# An antibody Fv against an acidic face of a DUF7344 domain

An aspartate in a loop, just ahead of a helix that begins with a pair of glutamates, is the landmark of this site. The target is a DUF7344 domain-containing protein from Haloprofundus, possibly just one domain of it, and the binder is an antibody Fv. Every structure and binding outcome here comes from prediction, and none from measurement.

Target: MTQYSHKFALKRSRATELTATEYHRLHASKQRRTALDVLESRNPPVDLEELAAAIAARAEGMGTADDEAIDRIALRLHHAHLPMMADLGVIDYDPDVKSVEFCPRRSDSRTT

Starting Fv: VH: QVQLQQPGAELVKPGASVKLSCKASGYTFTDRSIHWVKQRPGHGLEWIGEIDLRKDEINYNEKIQKKATLTADKSSSTAFMQLSSLTSEDSAVYYCARSKSYKYLDVWGAGTTVTVSS VL: DILLTQSPAILSVSPGERVSFSCRASQSIGSRLHWYQQRTNGSPRLLIKYADILSSGIPSRFSGSGSGTDFTLSINSVESEDIANYYCQQHQQLPLTFGSGTKLEIK

Predicted complex (target, then binder):
């Protein structure tokens, strides 16, 4: 088990540092809410396509997703959702590697 | 309909070389990687390498003796693997397979059976 | 290299039974573990990607679970067409590696 095994469950306490407006912006999109749920259930780092596939599978009733749906979701995550979530400090997104890391970065970089 | 077409069999002599082909159809060839996988009876599946046609990058399995040279012809949507200095240990089925940036292999060819007769 | 250990080597069950296939990684690979089916004289077919996401067109009786080092493929009611070898594969690092496989036999 990595040092981040309960990372997103503990991140709930850090997410409460968002202003009400920031919280509303974060949760206004169904895809962002689903992305947060997926990230909470997986061990970082989480690949962009892995996240997109998990979101697509949940939208289609668990367990399966076609490649075109995955590609569409990945594009929206890459260009819109993940940058916005990283700007809010909820995640750390590396757009070159296309992976999502534990956030906020300062809290996560102080490993035991 | 996505397909990777491979010839069924090649019979070669020890010490010779063979060039295996993998013709892609049904997708944009240059948007994916082509991987090569060896399967000997009793030895399972062994990754040889990949050619990333989007980036023009090649990655080989550095843990095995390099026998393979990977190339591609973008105009014919065909990937190639040349195997050199063949021995009986090179007798196997060789698959080509496709991936995106993330390396799970979603489409496989039918495989080419290479028999090195001594 | 990341070693994938599959157990058991052979599973022999009756039609309709639930079966599980084990794959264990020599180091943590997150969810970067994929499962393939290979029928006799066939090429491998992708069943599951990222540990638990069914590939398009794969029957819902197949499922996957696990993360880190321990992974499971399950068939909740085995059918005769499920006779095959099953392989896991990781993409956490190069070289890509496969498990040694588990052969499913039907009594």
């Amino acid at each position: 088990m990595t040092q981040y095994s309960h990372k997103f469950a503990l991140k709930r306490s850090r997410a409460t540092e968002l202003t009400a407006t920031e919280y509303h912006r974060l949760h206004a999109s169904k895809q962002r809410r689903t992305a947060l749920d997926v990230l909470e259930s997986r061990n970082p780092p989480v690949d962009l396509e892995e996240l997109a596939a998990a979101i697509a599978a949940r939208a289609e009733g668990m367990g399966t997703a076609d490649d075109e749906a995955i590609d569409r979701i990945a594009l929206r995550l890459h260009h819109a959702h993940l940058p916005m979530m990283a700007d809010l400090g909820v995640i750390d997104y590396d757009p070159d590697v296309k992976s999502v890391e534990f956030c906020p970065r300062r809290s996560d970089s102080r490993t035991t | 309909q996505v397909q990777l077409q491979q010839p069924g069999a090649e019979l070669v002599k020890p010490g010779a070389s063979v060039k295996l082909s993998c013709k892609a159809s049904g997708y944009t060839f240059t948007d994916r990687s082509i991987h090569w996988v060896k399967q000997r009876p009793g030895h399972g599946l062994e990754w040889i390498g990949e050619i990333d046609l989007r980036k023009d990058e090649i990655n080989y399995n550095e843990k095995i003796q390099k026998k393979a040279t990977l190339t591609a012809d973008k105009s014919s949507s065909t990937a190639f693997m040349q195997l050199s200095s063949l021995t009986s240990e090179d007798s196997a089925v060789y698959y080509c397979a496709r991936s995106k940036s993330y390396k799970y292999l979603d489409v496989w060819g039918a495989g080419t059976t290479v028999t090195v007769s001594s | 290299d990341i070693l994938l250990t599959q157990s058991p080597a052979i599973l022999s069950v009756s039609p309709g039974e639930r079966v599980s296939f084990s794959c264990r990684a020599s180091q943590s690979i997150g969810s970067r573990l994929h499962w393939y089916q290979q029928r006799t004289n066939g090429s491998p077919r992708l069943l599951i990607k990222y540990a638990d996401i069914l590939s398009s067109g794969i029957p819902s009786r197949f499922s996957g679970s696990g993360s880190g080092t321990d992974f499971t493929l399950s068939i909740n009611s085995v059918e005769s067409e499920d006779i095959a070898n099953y392989y896991c594969q990781q993409h956490q690092q190069l070289p890509l590696t496969f498990g040694s496989g588990t052969k499913l036999e039907i009594k």

Heavy- and light-chain residues carry the prefixes H: and L:, target residues have none, and numbering is sequential along each chain. The landmark aspartate is D47, initially met by L:R32, L:Y50, L:H91 and H:Y102. Helices present E49, E50, D67 and D71, while loops supply R42, N43 and T64. Each round is compared with the baseline, the best design so far.

## CDR-L2 and its neighbours

Round 1 combines L:D52A and L:L54N. The aspartate forms a salt bridge with R42, while the leucine rests on T64 and shares a backbone hydrogen bond with G63. Predicted binding is greatly reduced, and no reliable pose emerges. Alanine cannot pair with arginine, and asparagine offers less nonpolar surface, so either could be responsible.

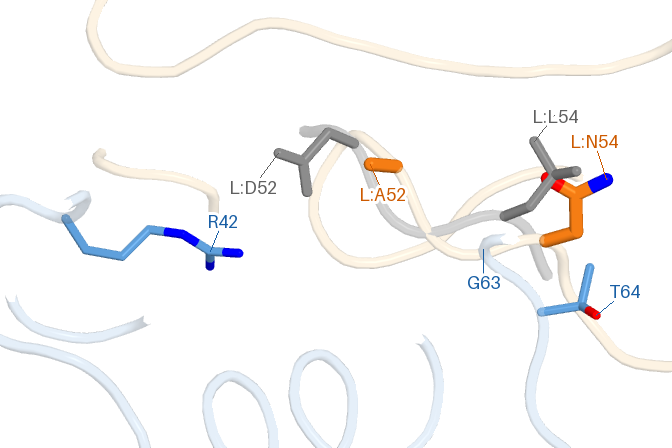
L:D52A and L:L54N near R42, G63 and T64, with old side chains in gray, new ones in orange and target residues in blue. Dashes in these pictures mark polar contacts in a single prediction; the text follows the consensus of the predictions, so the two can differ.

Round 2 brings H:Y102F, L:Y50L and L:L54P. H:Y102 lies against D47 and E49, L:Y50 hydrogen-bonds to D47 and packs against D47 and E50, and L:L54 meets G63 and T64. The variant ranks far worse, with its placement uncertain. Both tyrosine hydroxyls are gone, and proline lacks a backbone NH, which may disturb the pairing with G63.

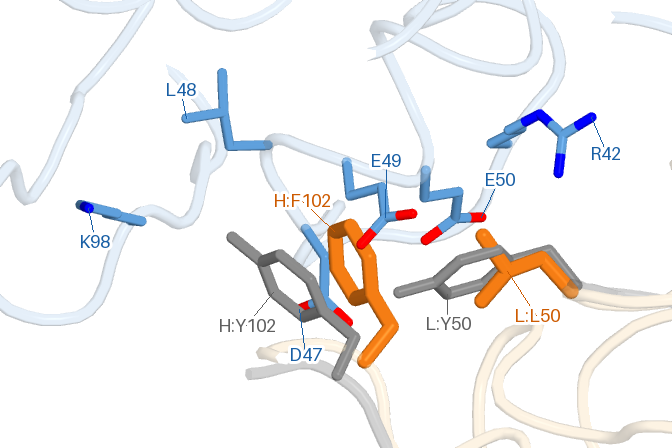
H:Y102F and L:Y50L near D47, E49 and E50, overlaid on the baseline pose.

In round 3, L:Y50N, L:L54Y and L:S55Y replace the tyrosine over D47 and E50, the leucine on T64, and a serine that only grazes T64. The modelled interface deteriorates sharply, leaving no trustworthy contacts. Asparagine can donate a hydrogen bond but probably lacks tyrosine's reach, and the added rings may crowd the T64 loop.

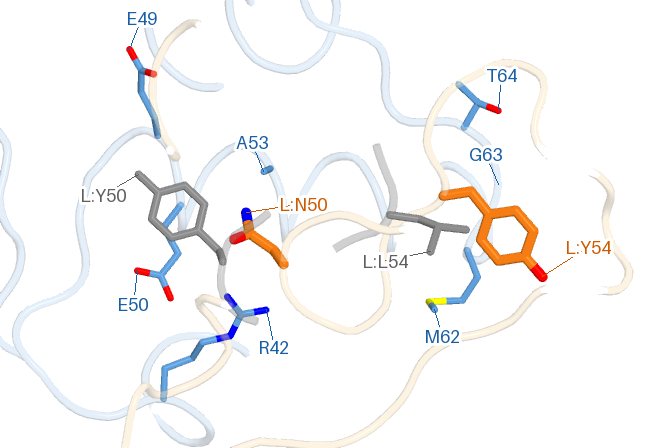
L:Y50N and L:L54Y among E49, E50, G63 and T64.

Round 4 makes H:Y104K, L:S31N and L:I53T. H:Y104 both packs against and hydrogen-bonds to E49, L:S31 brushes R42 and E50, and L:I53 covers A53 and A54. The set is predicted to be strongly deleterious, and the Fv finds no convincing position. Lysine's charge might suit E49 but supplies no ring, and threonine is probably a poorer cover for alanine methyl groups. The starting design remains the baseline.

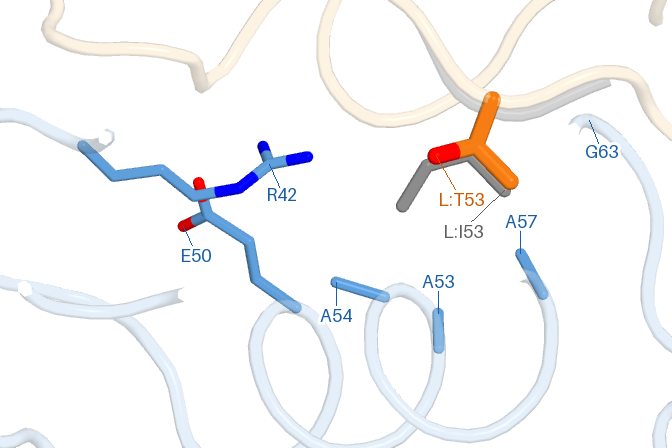
L:I53T beside A53, A54 and A57, overlaid on the baseline pose.

## CDR-H3 and the acidic helices

Round 5 introduces H:E57I, H:K100R and L:G30V. Only the lysine has a steady target contact, a salt bridge with D71. Predicted binding is improved, and all three substitutions are carried forward. H:R100 packs against E49 and forms salt bridges with E49, D67 and D71, plausibly because its broad guanidinium group can span neighbouring carboxylates. L:V30 now touches N43, while H:I57 stays clear of the target. Elsewhere, H:R98 pairs with D67 and L:L54 loses its backbone bond to G63. The arginine is an appealing explanation, but it is not tested alone.

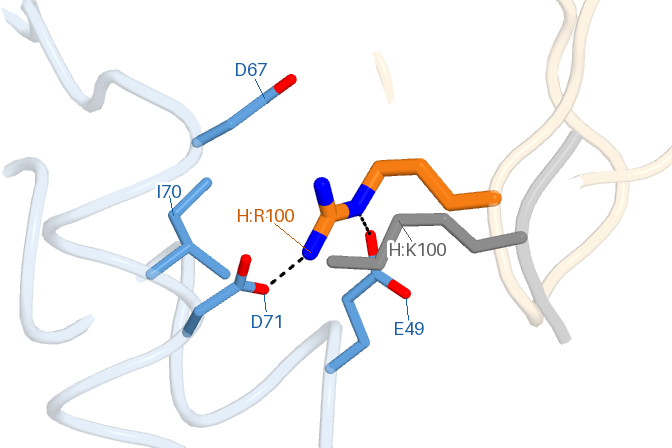
H:K100R among E49, D67, I70 and D71.

Round 6 pairs H:Y104V with L:D52F, replacing the tyrosine bonded to E49 and the aspartate bridged to R42. The modelled interaction gets much weaker, and the docking is unresolved. Neither new side chain can hydrogen-bond, so both charged target residues probably lose a partner.

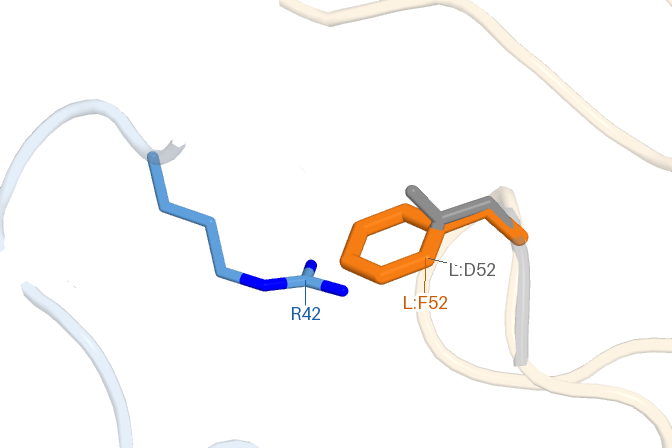
L:D52F beside R42, overlaid on the baseline pose.

Round 7 tries H:R54E and H:D106N. The arginine has no lasting target contact, and the aspartate sits close to the like-charged D67. This design ranks better and becomes the baseline. H:N106 hydrogen-bonds to D67, so an amide of nearly the same shape appears to turn repulsion into attraction. H:E54 remains out of contact, though an indirect contribution cannot be excluded.

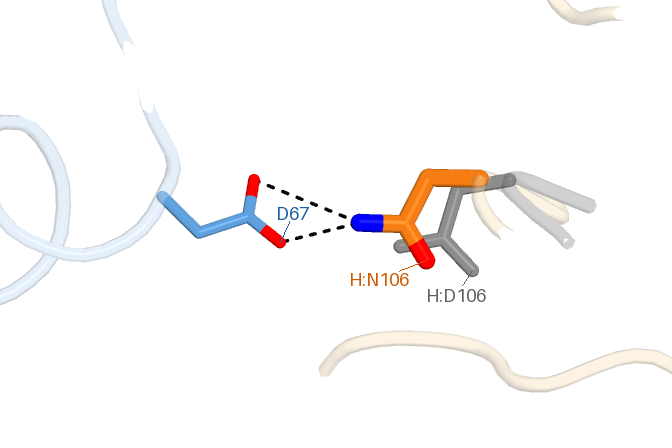
H:D106N next to D67.

In round 8, H:Y104P and L:Y50V replace the tyrosines hydrogen-bonded to E49 and D47, respectively. Predicted binding is severely reduced, with no dependable arrangement of the complex. Both replacements lack the ring and hydroxyl that seem to suit these carboxylates, and proline may also reshape CDR-H3.

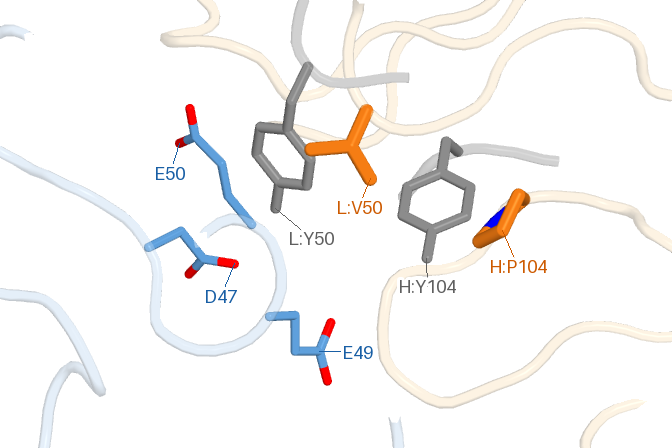
L:Y50V and H:Y104P near D47, E49 and E50.

Round 9 combines H:R100K, L:Y50N and L:L54A. The arginine bridges E49, D67 and D71, the tyrosine lies over D47 and E50, and the leucine leans on T64. The result ranks far worse and cannot be placed with confidence. Lysine at H:100 is compatible with a defined pose in the starting design, so the shortened light-chain residues seem the likelier cause.

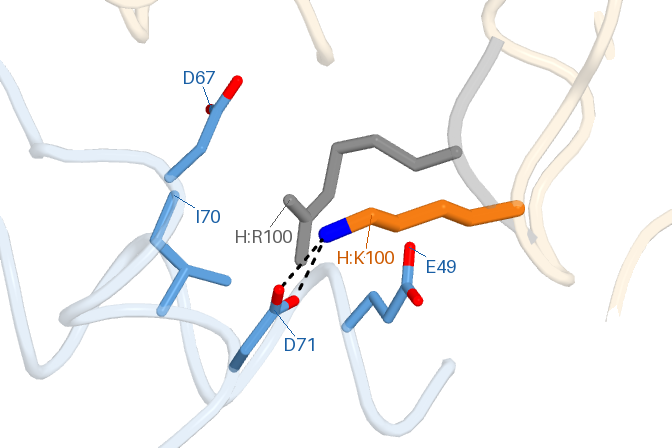
H:R100K with E49, D67, I70 and D71.

## Around D47 and E49

Round 10 makes H:R32L, L:V30I and L:Y50Q. In the current baseline, H:R32 forms a salt bridge with D71, L:V30 touches P45, and L:Y50 still bonds to D47. The modelled interface deteriorates greatly, and its geometry is uncertain. Leucine offers D71 no polar partner, and flexible glutamine may substitute poorly for a flat ring. The effect of the slightly larger isoleucine cannot be separated.

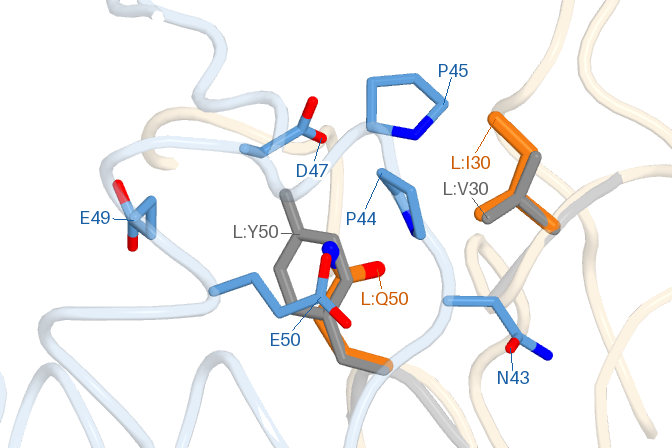
L:Y50Q and L:V30I near P45, D47 and E50, overlaid on the baseline pose.

Round 11 applies H:Y102D, L:Y50E and L:L54F. H:Y102 packs against D47 and E49 and now hydrogen-bonds to the backbone of target K98, while L:Y50 covers D47 and E50 and L:L54 touches T64. The combination is predicted to be highly deleterious, and no credible pose results. Placing carboxylates against an acidic patch probably adds repulsion to the loss of both tyrosines.

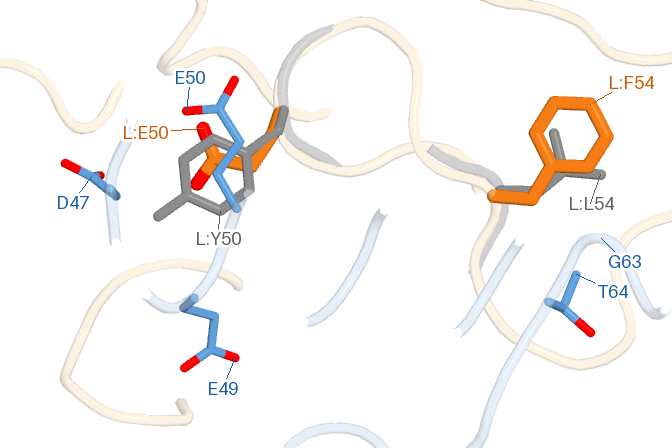
L:Y50E and L:L54F near D47, E50 and T64, overlaid on the baseline pose.

Round 12 changes the same tyrosines, both lying against D47, through H:Y102S and L:Y50M. The modelled interaction becomes far weaker, although the contacts can be read. H:S102 and H:S101 hydrogen-bond to E49 through side chain and backbone. L:M50 packs against E49 and E50 and makes a backbone hydrogen bond with R42, while L:S31 loses a bond to E50. Neither substituted residue touches D47, suggesting that new bonds elsewhere do not make up for uncovering it.

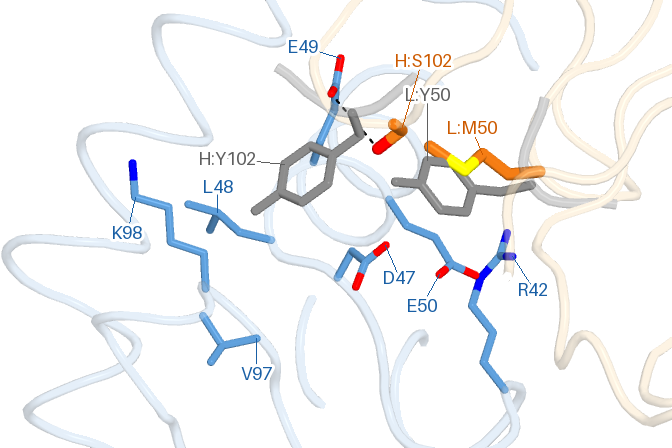
L:Y50M and H:Y102S around R42, D47, E49 and E50.

## D67, D71 and the rim

Round 13 brings H:R32Y, H:K103S and L:S55N. The arginine pairs with D71, the lysine has no steady contact, and the serine barely reaches T64. The modelled interface improves, and this design becomes the baseline. H:Y32 hydrogen-bonds to D71, H:S103 hydrogen-bonds to E49, and L:N55 remains marginal. H:R100 keeps its salt bridge with D71 but loses those with E49 and D67. Well-placed neutral donors may therefore serve these acids as well as extra positive charge, though no single substitution can take the credit.

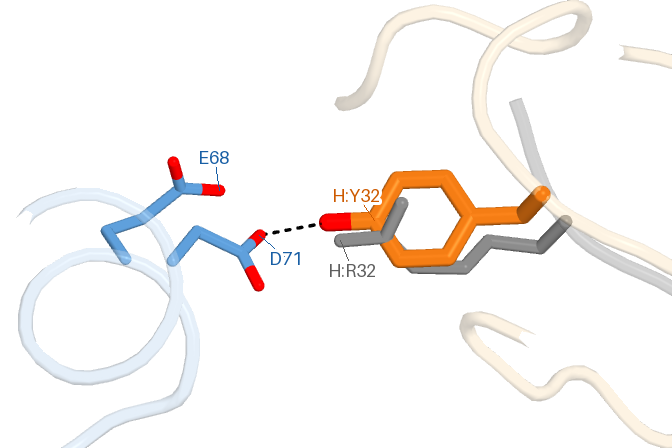
H:R32Y beside E68 and D71.

In round 14, H:R98E and L:R32K replace arginines that form salt bridges with D67 and D47, respectively. Predicted binding is reduced by a wide margin. H:E98 has no steady contact, whereas L:K32 keeps the bridge to D47. H:Y32 loses its bond to D71, and L:Y50 comes away from D47. Charge reversal near D67 is the likelier cause, but lysine may also subtly rearrange the groups around D47.

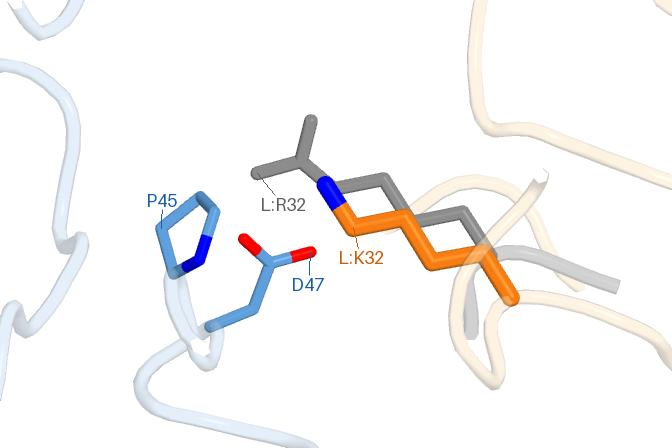
L:R32K near P45 and D47.

Round 15 tests H:L105F, L:N55D and L:Q92E. The asparagine skims T64, and the others have no steady target contact. The variant ranks worse, so the baseline stands. L:D55 grazes A65, H:F105 and L:E92 stay out of contact, and hydrogen bonds appear from L:Y50 to E49 and from L:S67 to N43. These contacts do not explain the decline, though added negative charge facing an acidic target might.

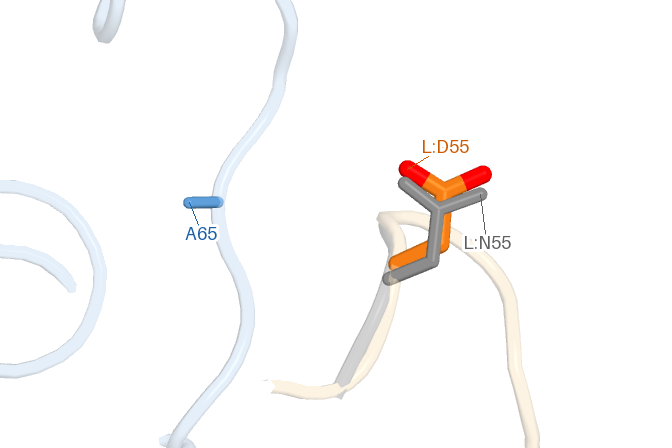
L:N55D next to A65.

## The assembled interface

The best design comes from round 13. It carries H:R32Y, H:R54E, H:E57I, H:K100R, H:K103S, H:D106N, L:G30V and L:S55N, ranks far better than the start, and has a confidently predicted interface.

Final Fv: VH: QVQLQQPGAELVKPGASVKLSCKASGYTFTDYSIHWVKQRPGHGLEWIGEIDLEKDIINYNEKIQKKATLTADKSSSTAFMQLSSLTSEDSAVYYCARSRSYSYLNVWGAGTTVTVSS VL: DILLTQSPAILSVSPGERVSFSCRASQSIVSRLHWYQQRTNGSPRLLIKYADILNSGIPSRFSGSGSGTDFTLSINSVESEDIANYYCQQHQQLPLTFGSGTKLEIK

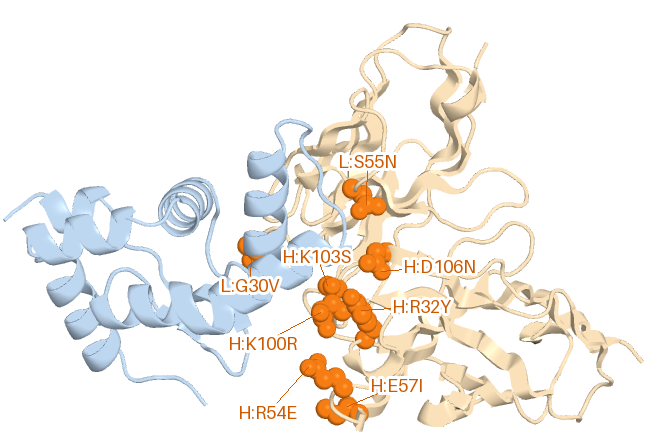
The whole final complex, with the target in pale blue, the binder in pale orange and side chains that differ from the start as orange spheres.

## What this target wants

The predictions favor surrounding the target's carboxylates with hydrogen-bond donors and well-placed arginines. D47 takes L:R32, L:H91 and the hydroxyl of L:Y50, whose ring also covers E49 and E50. E49 takes H:Y104 and H:S103, and E50 takes L:S31. D67 pairs with H:R98 and the neutral amide of H:N106, and D71 with H:R100 and H:Y32.

At the edges, the models favor an acid at L:52 for R42, and aliphatic side chains at L:53 for A53 and A54, L:54 for T64, and L:30 for N43.

They disfavor acids facing the acidic patch and replacement of L:Y50, H:Y102, H:Y104, L:D52 or L:L54. Every variant altering one of those five ranks far worse, but each contains several substitutions, so the evidence for any single position is indirect.